The starting design was a 94-residue minibinder that laid its first helix and the edge of its β-sheet against an enoyl-CoA hydratase-related protein from Mycobacteriaceae. Structures and outcomes here were computed by a prediction model, and none was measured in an assay.

Target: MTESEFVSVRTAPEHPGIGTIALSRPPTNALTRQMYRELAQAAAEVSERDDIRVVIVYGGHEIFCTGDDLAELAELSADEMARSAGDRQAALTAVAELAKPTIAAITGYALGSGLELALAADWRVAGDNVKVGSPEILAGMIPGGGGTVRC

Starting design: GISEEELNELMRVLAKLSKRGYYLAPYVNLEGLIEVIIYYPEEFLRELRERVPAKISDLDADGDKGVVITIEDEETFRKFLEFLKEELARLESQ

In silico complex, binder last:
């Protein structure tokens, strides 16, 4: 029995049939390899639980998820980067392939792989303050601010 | 313009600060501008506002106060990068 640290499945008596996959790694919900594994575990749990018929993915009031954790990415070797990409893909696929209706409830920032997570759901319900962007483009930006993604 | 080498240095410095407990989330927004979400430390944020002539917007995540800094030109980028490098050097001297 493995307890999740950053991604939990929540249910409430007030909303029978609803299970929430909740991200909680304050303040930005930045995704580590551990969080990707916990996401895949949460997806498996909501799929197997007969008391859950609709799934919500939720990250927080001002930030849904800012994408991959920068400190972790900076430590990865090439082999570890490939495994991290595999963990990410497995987690996103697990959410996307849920047979139960899945809604991402997005408030605030959904960046990079955080946006990919929101897009993995069947539907998205977004607050009027949603912001998106790409952390990944920074590594590939052309010197001198070339193109529309340059500064 | 901003060189690829300068961008790589920004990312290296941000990564090192993140390992020291700073909460930094850099990205490119829909307008193609570099923005960075920053939480903590409060003194770092105060000095940032004083020294870097950038658009800085407040962000309040459940009582944790942060900012979003928007980098609109090369001069601001270089001032921001130098500011970050000074903070990292301070931490490494401890």
């Amino acid at each position: 029995m493995t307890e999740s640290e950053f991604v939990s499945v929540r249910t409430a008596p007030e909303h029978p049939g609803i299970g929430t996959i909740a991200l909680s790694r304050p303040p930005t919900n930045a995704l580590t390899r551990q969080m990707y594994r916990e996401l895949a575990q949460a997806a498996a749990e909501v799929s197997e639980r007969d008391d859950i018929r609709v799934v919500i993915v939720y990250g927080g009031h001002e930030i849904f998820c800012t994408g991959d954790d920068l400190a972790e990415l900076a430590e990865l070797s090439a082999d570890e980067m490939a495994r991290s990409a595999g963990d990410r893909q497995a987690a996103l696929t697990a959410v996307a392939e849920l047979a139960k209706p899945t809604i991402a409830a997005i408030t605030g920032y959904a960046l990079g792989s955080g946006l990919e997570l929101a897009l993995a759901a069947d539907w998205r319900v977004a607050g009027d303050n949603v912001k998106v962007g790409s952390p990944e483009i920074l590594a590939g930006m052309i010197p001198g601010g070339g193109g529309t993604v340059r500064c | 313009g901003i060189s690829e080498e300068e961008l790589n240095e920004l990312m290296r410095v941000l990564a090192k600060l993140s390992k020291r407990g700073y909460y930094l989330a850099p990205y490119v927004n829909l307008e193609g501008l570099i923005e960075v979400i920053i939480y903590y430390p409060e003194e770092f944020l105060r000095e940032l506002r004083e020294r870097v002539p950038a658009k800085i917007s407040d962000l309040d995540a459940d009582g944790d106060k942060g900012v979003v800094i928007t980098i609109e030109d090369e001069e601001t980028f270089r001032k921001f990068l130098e500011f970050l490098k000074e903070e990292l050097a301070r931490l490494e001297s401890q």

The binder's first helix covered target Leu70, Ala71, Leu138 and Met141. In its first strand, Val28 made a backbone hydrogen bond with target Ser134, while neighboring strands reached target Ile63 and Tyr109. Each mutant was compared with the parent, the best design up to that point.

L59I altered a third-strand leucine that rested on target Tyr109. Predicted binding was essentially unchanged. The isoleucine only grazed target Ile63 and Tyr109, suggesting that close packing here mattered little.

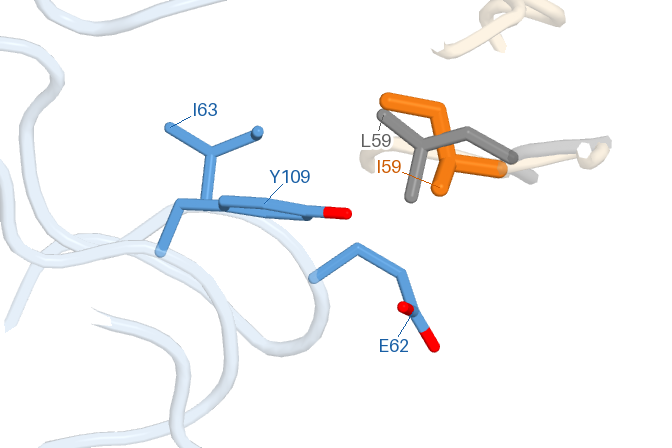
L59I near target Glu62, Ile63 and Tyr109, with the old side chain gray, the new one orange and target residues blue. The close-ups each come from a single predicted structure, whose polar contacts are dashed; the description keeps to bonds found in a majority of the models.

Y27S/V28R changed two first-strand residues: Tyr27 lay against target Tyr109, Leu111 and Pro135, and Val28 against Ile137 and Leu138. The mutant was predicted to bind worse. The binder shifted, Ser27 touched target Leu111 and Gly133, and Arg28 kept the backbone bond but lost the valine's packing. Either substitution could have cost nonpolar contact.

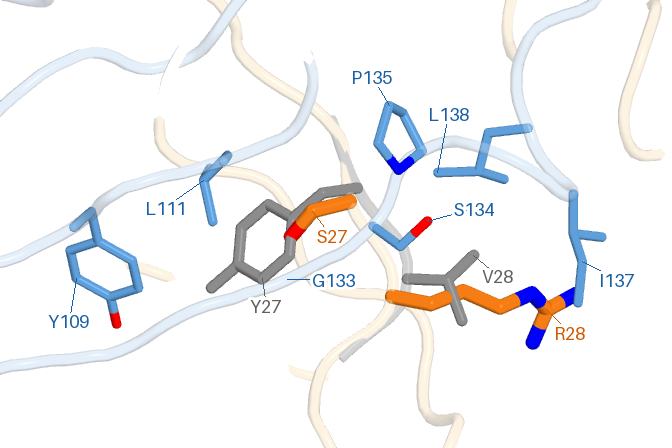
Y27S/V28R with target Tyr109, Leu111, Ser134, Ile137 and Leu138.

P26I replaced the first-strand proline that touched target Leu70 and Leu138. This was predicted to diminish binding sharply. Isoleucine retained only Leu138; proline's compact ring and constrained backbone may have helped seat the strand.

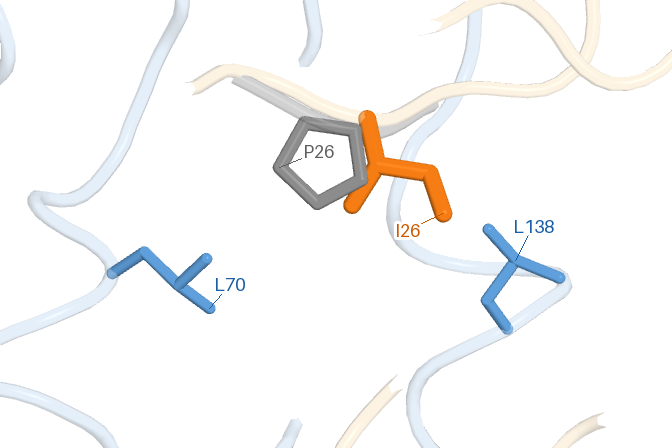
P26I beside target Leu70 and Leu138.

Y27H put a smaller ring where tyrosine met target Tyr109, Leu111 and Pro135. The substitution was predicted to stabilize the complex. Histidine kept those partners and added Gly133, while binder Ile37 gained target Ile63. A compact ring probably fitted closer to the target backbone. This mutant became the parent.

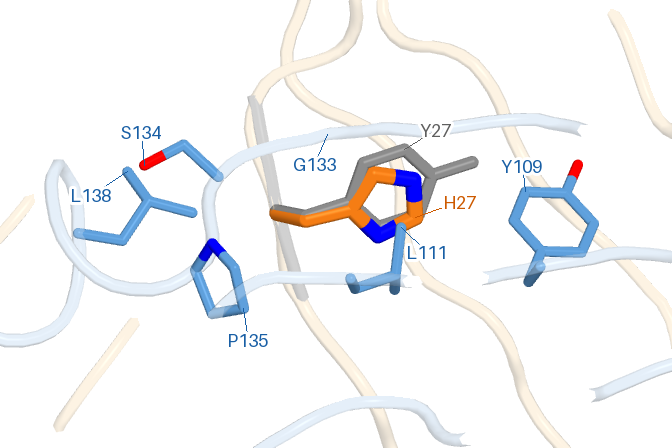
Y27H among target Tyr109, Leu111, Gly133 and Pro135.

M11W enlarged a first-helix residue that contacted target Leu138 and Ile142. It was predicted to bind about as well as the parent, which was retained. Tryptophan additionally reached target Leu70 and Ala139, so there seemed to be room for bulk, but no clear reward for it.

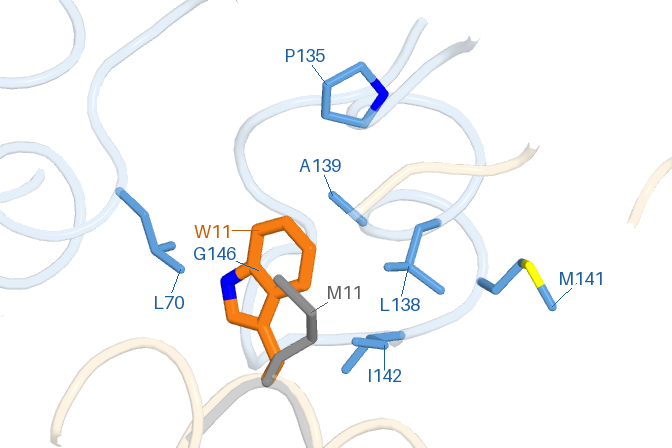
M11W with target Leu70, Leu138, Ala139 and Ile142.

Y23K/H27M/Y39E removed three rings from the sheet. Tyr23 had touched target Pro27; His27 had touched Tyr109, Leu111, Gly133 and Pro135; and Tyr39 had touched Pro27, Thr28 and Ile63. Predicted binding fell steeply, and the binder could not be placed reliably. Charges on a largely nonpolar face were a plausible cause, though no substitution was tested alone.

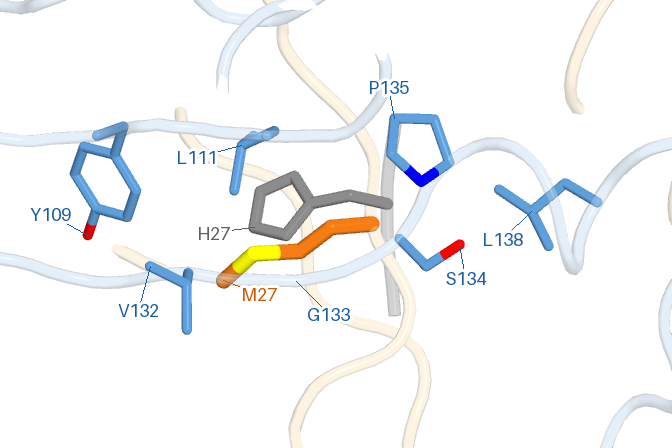
H27M near target Tyr109, Leu111, Gly133 and Pro135.

I37W changed the second-strand isoleucine lying against target Ile63 and Tyr109. The mutant was predicted to bind far worse. No dependable binding geometry emerged, perhaps because the indole was too large for the space between sheet and target.

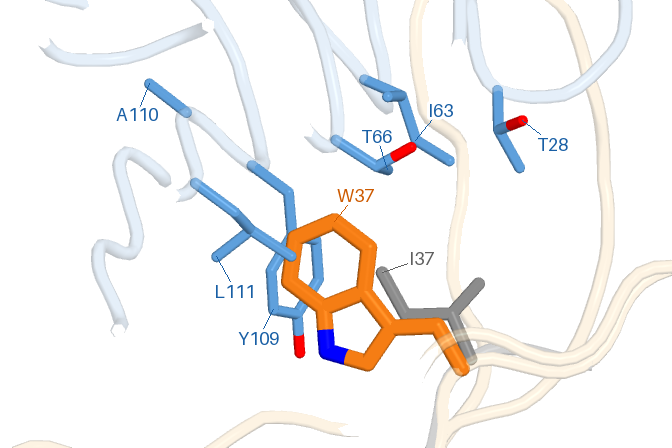
I37W, laid onto the parent's pose, with target Ile63, Thr66 and Tyr109.

L7F/P26Q replaced first-helix Leu7, which touched target Met141, and binder Pro26, which touched target Leu70. Together they were predicted to destabilize the complex severely. Phe7 found no lasting partner, Gln26 merely brushed target Pro135, and binder Asn8 and Met11 lost contacts. As with P26I, removing the proline may have unsettled the strand, though Phe7 could have contributed.

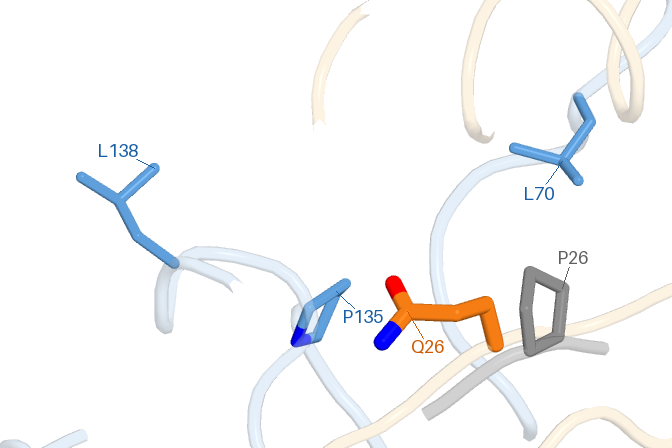
P26Q with target Leu70, Pro135 and Leu138.

D64Y/T76I altered fourth-strand Asp64, which skimmed target Pro26 and Pro27, and third-helix Thr76, which had no persistent target contact. The pair was predicted to boost binding. Tyr64 settled against both prolines, binder Asp62 gained target Pro26, and Ile76 stayed off the interface. Aromatic rings pack well on proline, making Tyr64 the likelier contributor, although it was not isolated. Both substitutions were carried forward.

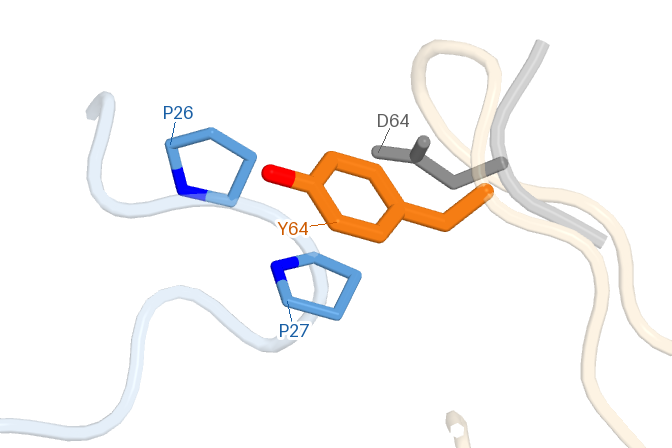
D64Y beside target Pro26 and Pro27.

In M11Y/H27W, the outgoing methionine touched target Leu138, Met141 and Ile142, and the histidine touched Leu111 and Pro135. A large drop in binding was predicted. The binder moved, leaving Tyr11 on target Leu70 alone and Trp27 on Tyr109, Leu111 and Gly133. Since position 11 had tolerated tryptophan, crowding at 27 seemed the more likely cause, without ruling out Tyr11.

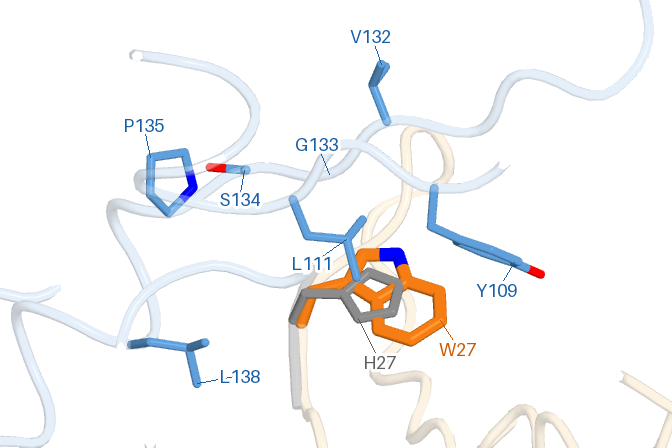
H27W among target Tyr109, Leu111, Gly133 and Pro135.

K19E/Y23R/E35K changed charges in the first helix and the sheet. Lys19 had touched target Ala71 and formed a salt bridge with Glu75, Tyr23 had covered target Pro27, and Glu35 had lightly met Tyr109. The combination was predicted to bind much worse and yielded no trustworthy placement. Glu19 might have been repelled by target Glu75, or Arg23 by target Arg25.

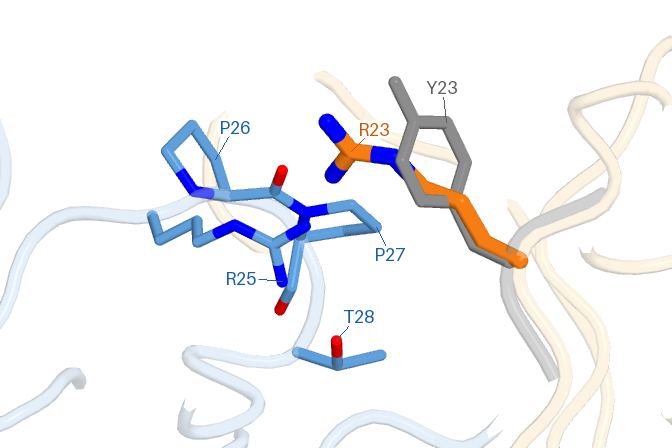
Y23R, laid onto the parent's pose, near target Arg25, Pro26, Pro27 and Thr28.

I37Y replaced the isoleucine that, in this parent, rested on target Tyr109. It was predicted to destabilize the complex greatly. As with tryptophan, the binder's position became uncertain, again suggesting too little room for an aromatic ring.

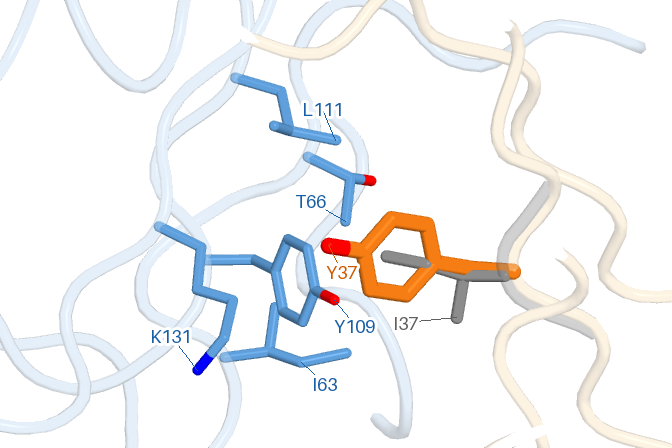
I37Y, laid onto the parent's pose, with target Ile63, Thr66, Tyr109 and Leu111.

N8R/K19V/Y23T changed Asn8, which lay on target Met141; Lys19, which touched Ala71 and paired with Glu75; and Tyr23, which lay on target Pro27. This mutant was predicted to bind better and became the parent. Arg8, Val19 and Thr23 still touched target Met141, Glu75 and Pro27, respectively. The contacts did not explain the gain, but the salt bridge and the ring at 23 were evidently dispensable in this combination.

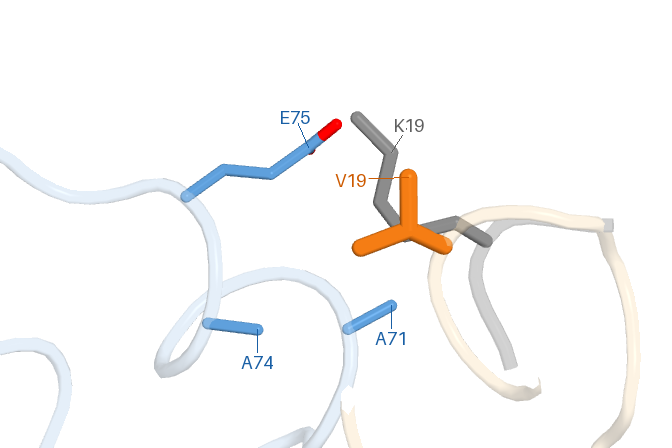
K19V beside target Ala71, Ala74 and Glu75.

I37F/L59F/A61F put phenylalanines in the sheet, where Ile37 had touched target Tyr109, Leu59 had touched Ile63 and Tyr109, and Ala61 had touched Ile63. The set was predicted to diminish binding greatly. The rings made new contacts, including Phe37 with target Thr28 and Thr66, but binder Ala25 lost Thr66 and Tyr39 lost Thr28 and Ile63. The added bulk probably displaced existing packing, consistent with the other aromatics at 37.

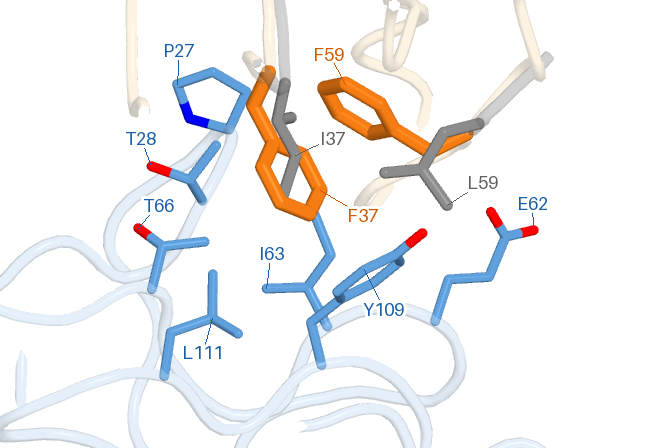
I37F/L59F with target Pro27, Thr28, Ile63, Thr66 and Tyr109.

R8N/L24K/A25N restored asparagine where Arg8 touched target Met141 and changed two first-strand residues: Leu24, which grazed target Leu70, and Ala25, which sat on Thr66. Predicted binding was far worse, with no credible arrangement of the complex. Earlier parents had tolerated Asn8, so suspicion fell on the polar replacements at 24 and 25.

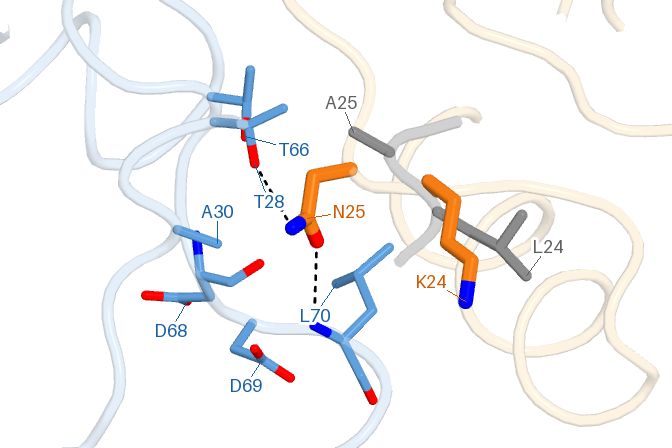
L24K/A25N near target Thr28, Thr66, Asp68 and Leu70.

The best design overall was therefore the parent carrying N8R/K19V/Y23T/Y27H/D64Y/T76I. It was predicted to bind far better than the starting design, with a confidently modelled interface.

Final design: GISEEELRELMRVLAKLSVRGYTLAPHVNLEGLIEVIIYYPEEFLRELRERVPAKISDLDADGYKGVVITIEDEEIFRKFLEFLKEELARLESQ

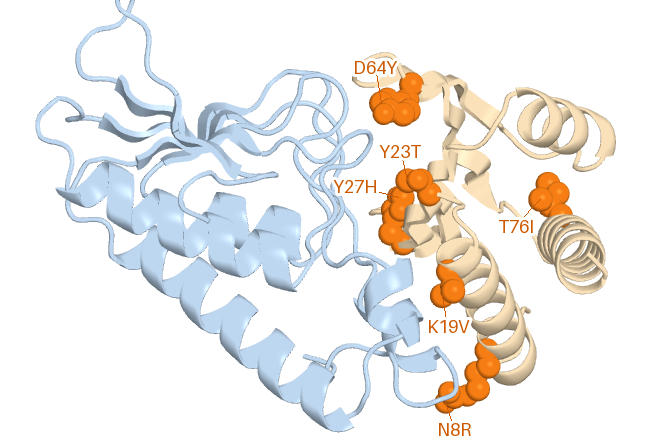
The final complex, with the target pale blue, the binder pale orange and side chains that differ from the start as orange spheres.

The predictions favored a close, mostly nonpolar fit centered on the binder's first strand: small Ala25 on target Thr66, Pro26 on Leu70, a compact histidine at 27 on Leu111 and Pro135, and Val28 bonded to the Ser134 backbone while covering Ile137 and Leu138. Of these, only the choices at 26 and 27 were tested singly. Around them, the favored design had Ile37 on target Tyr109, Tyr39 on Ile63 and Tyr64 over the target's Pro26 and Pro27. Binder position 11 accepted methionine or tryptophan against target Leu138, and 59 accepted leucine or isoleucine. The changes to avoid were aromatic rings at 37, loss of the binder's Pro26 and, on the weaker evidence of combined substitutions, tryptophan at 27 or new charges on the contacting face of the sheet. Extra contacts alone did not ensure better predicted binding.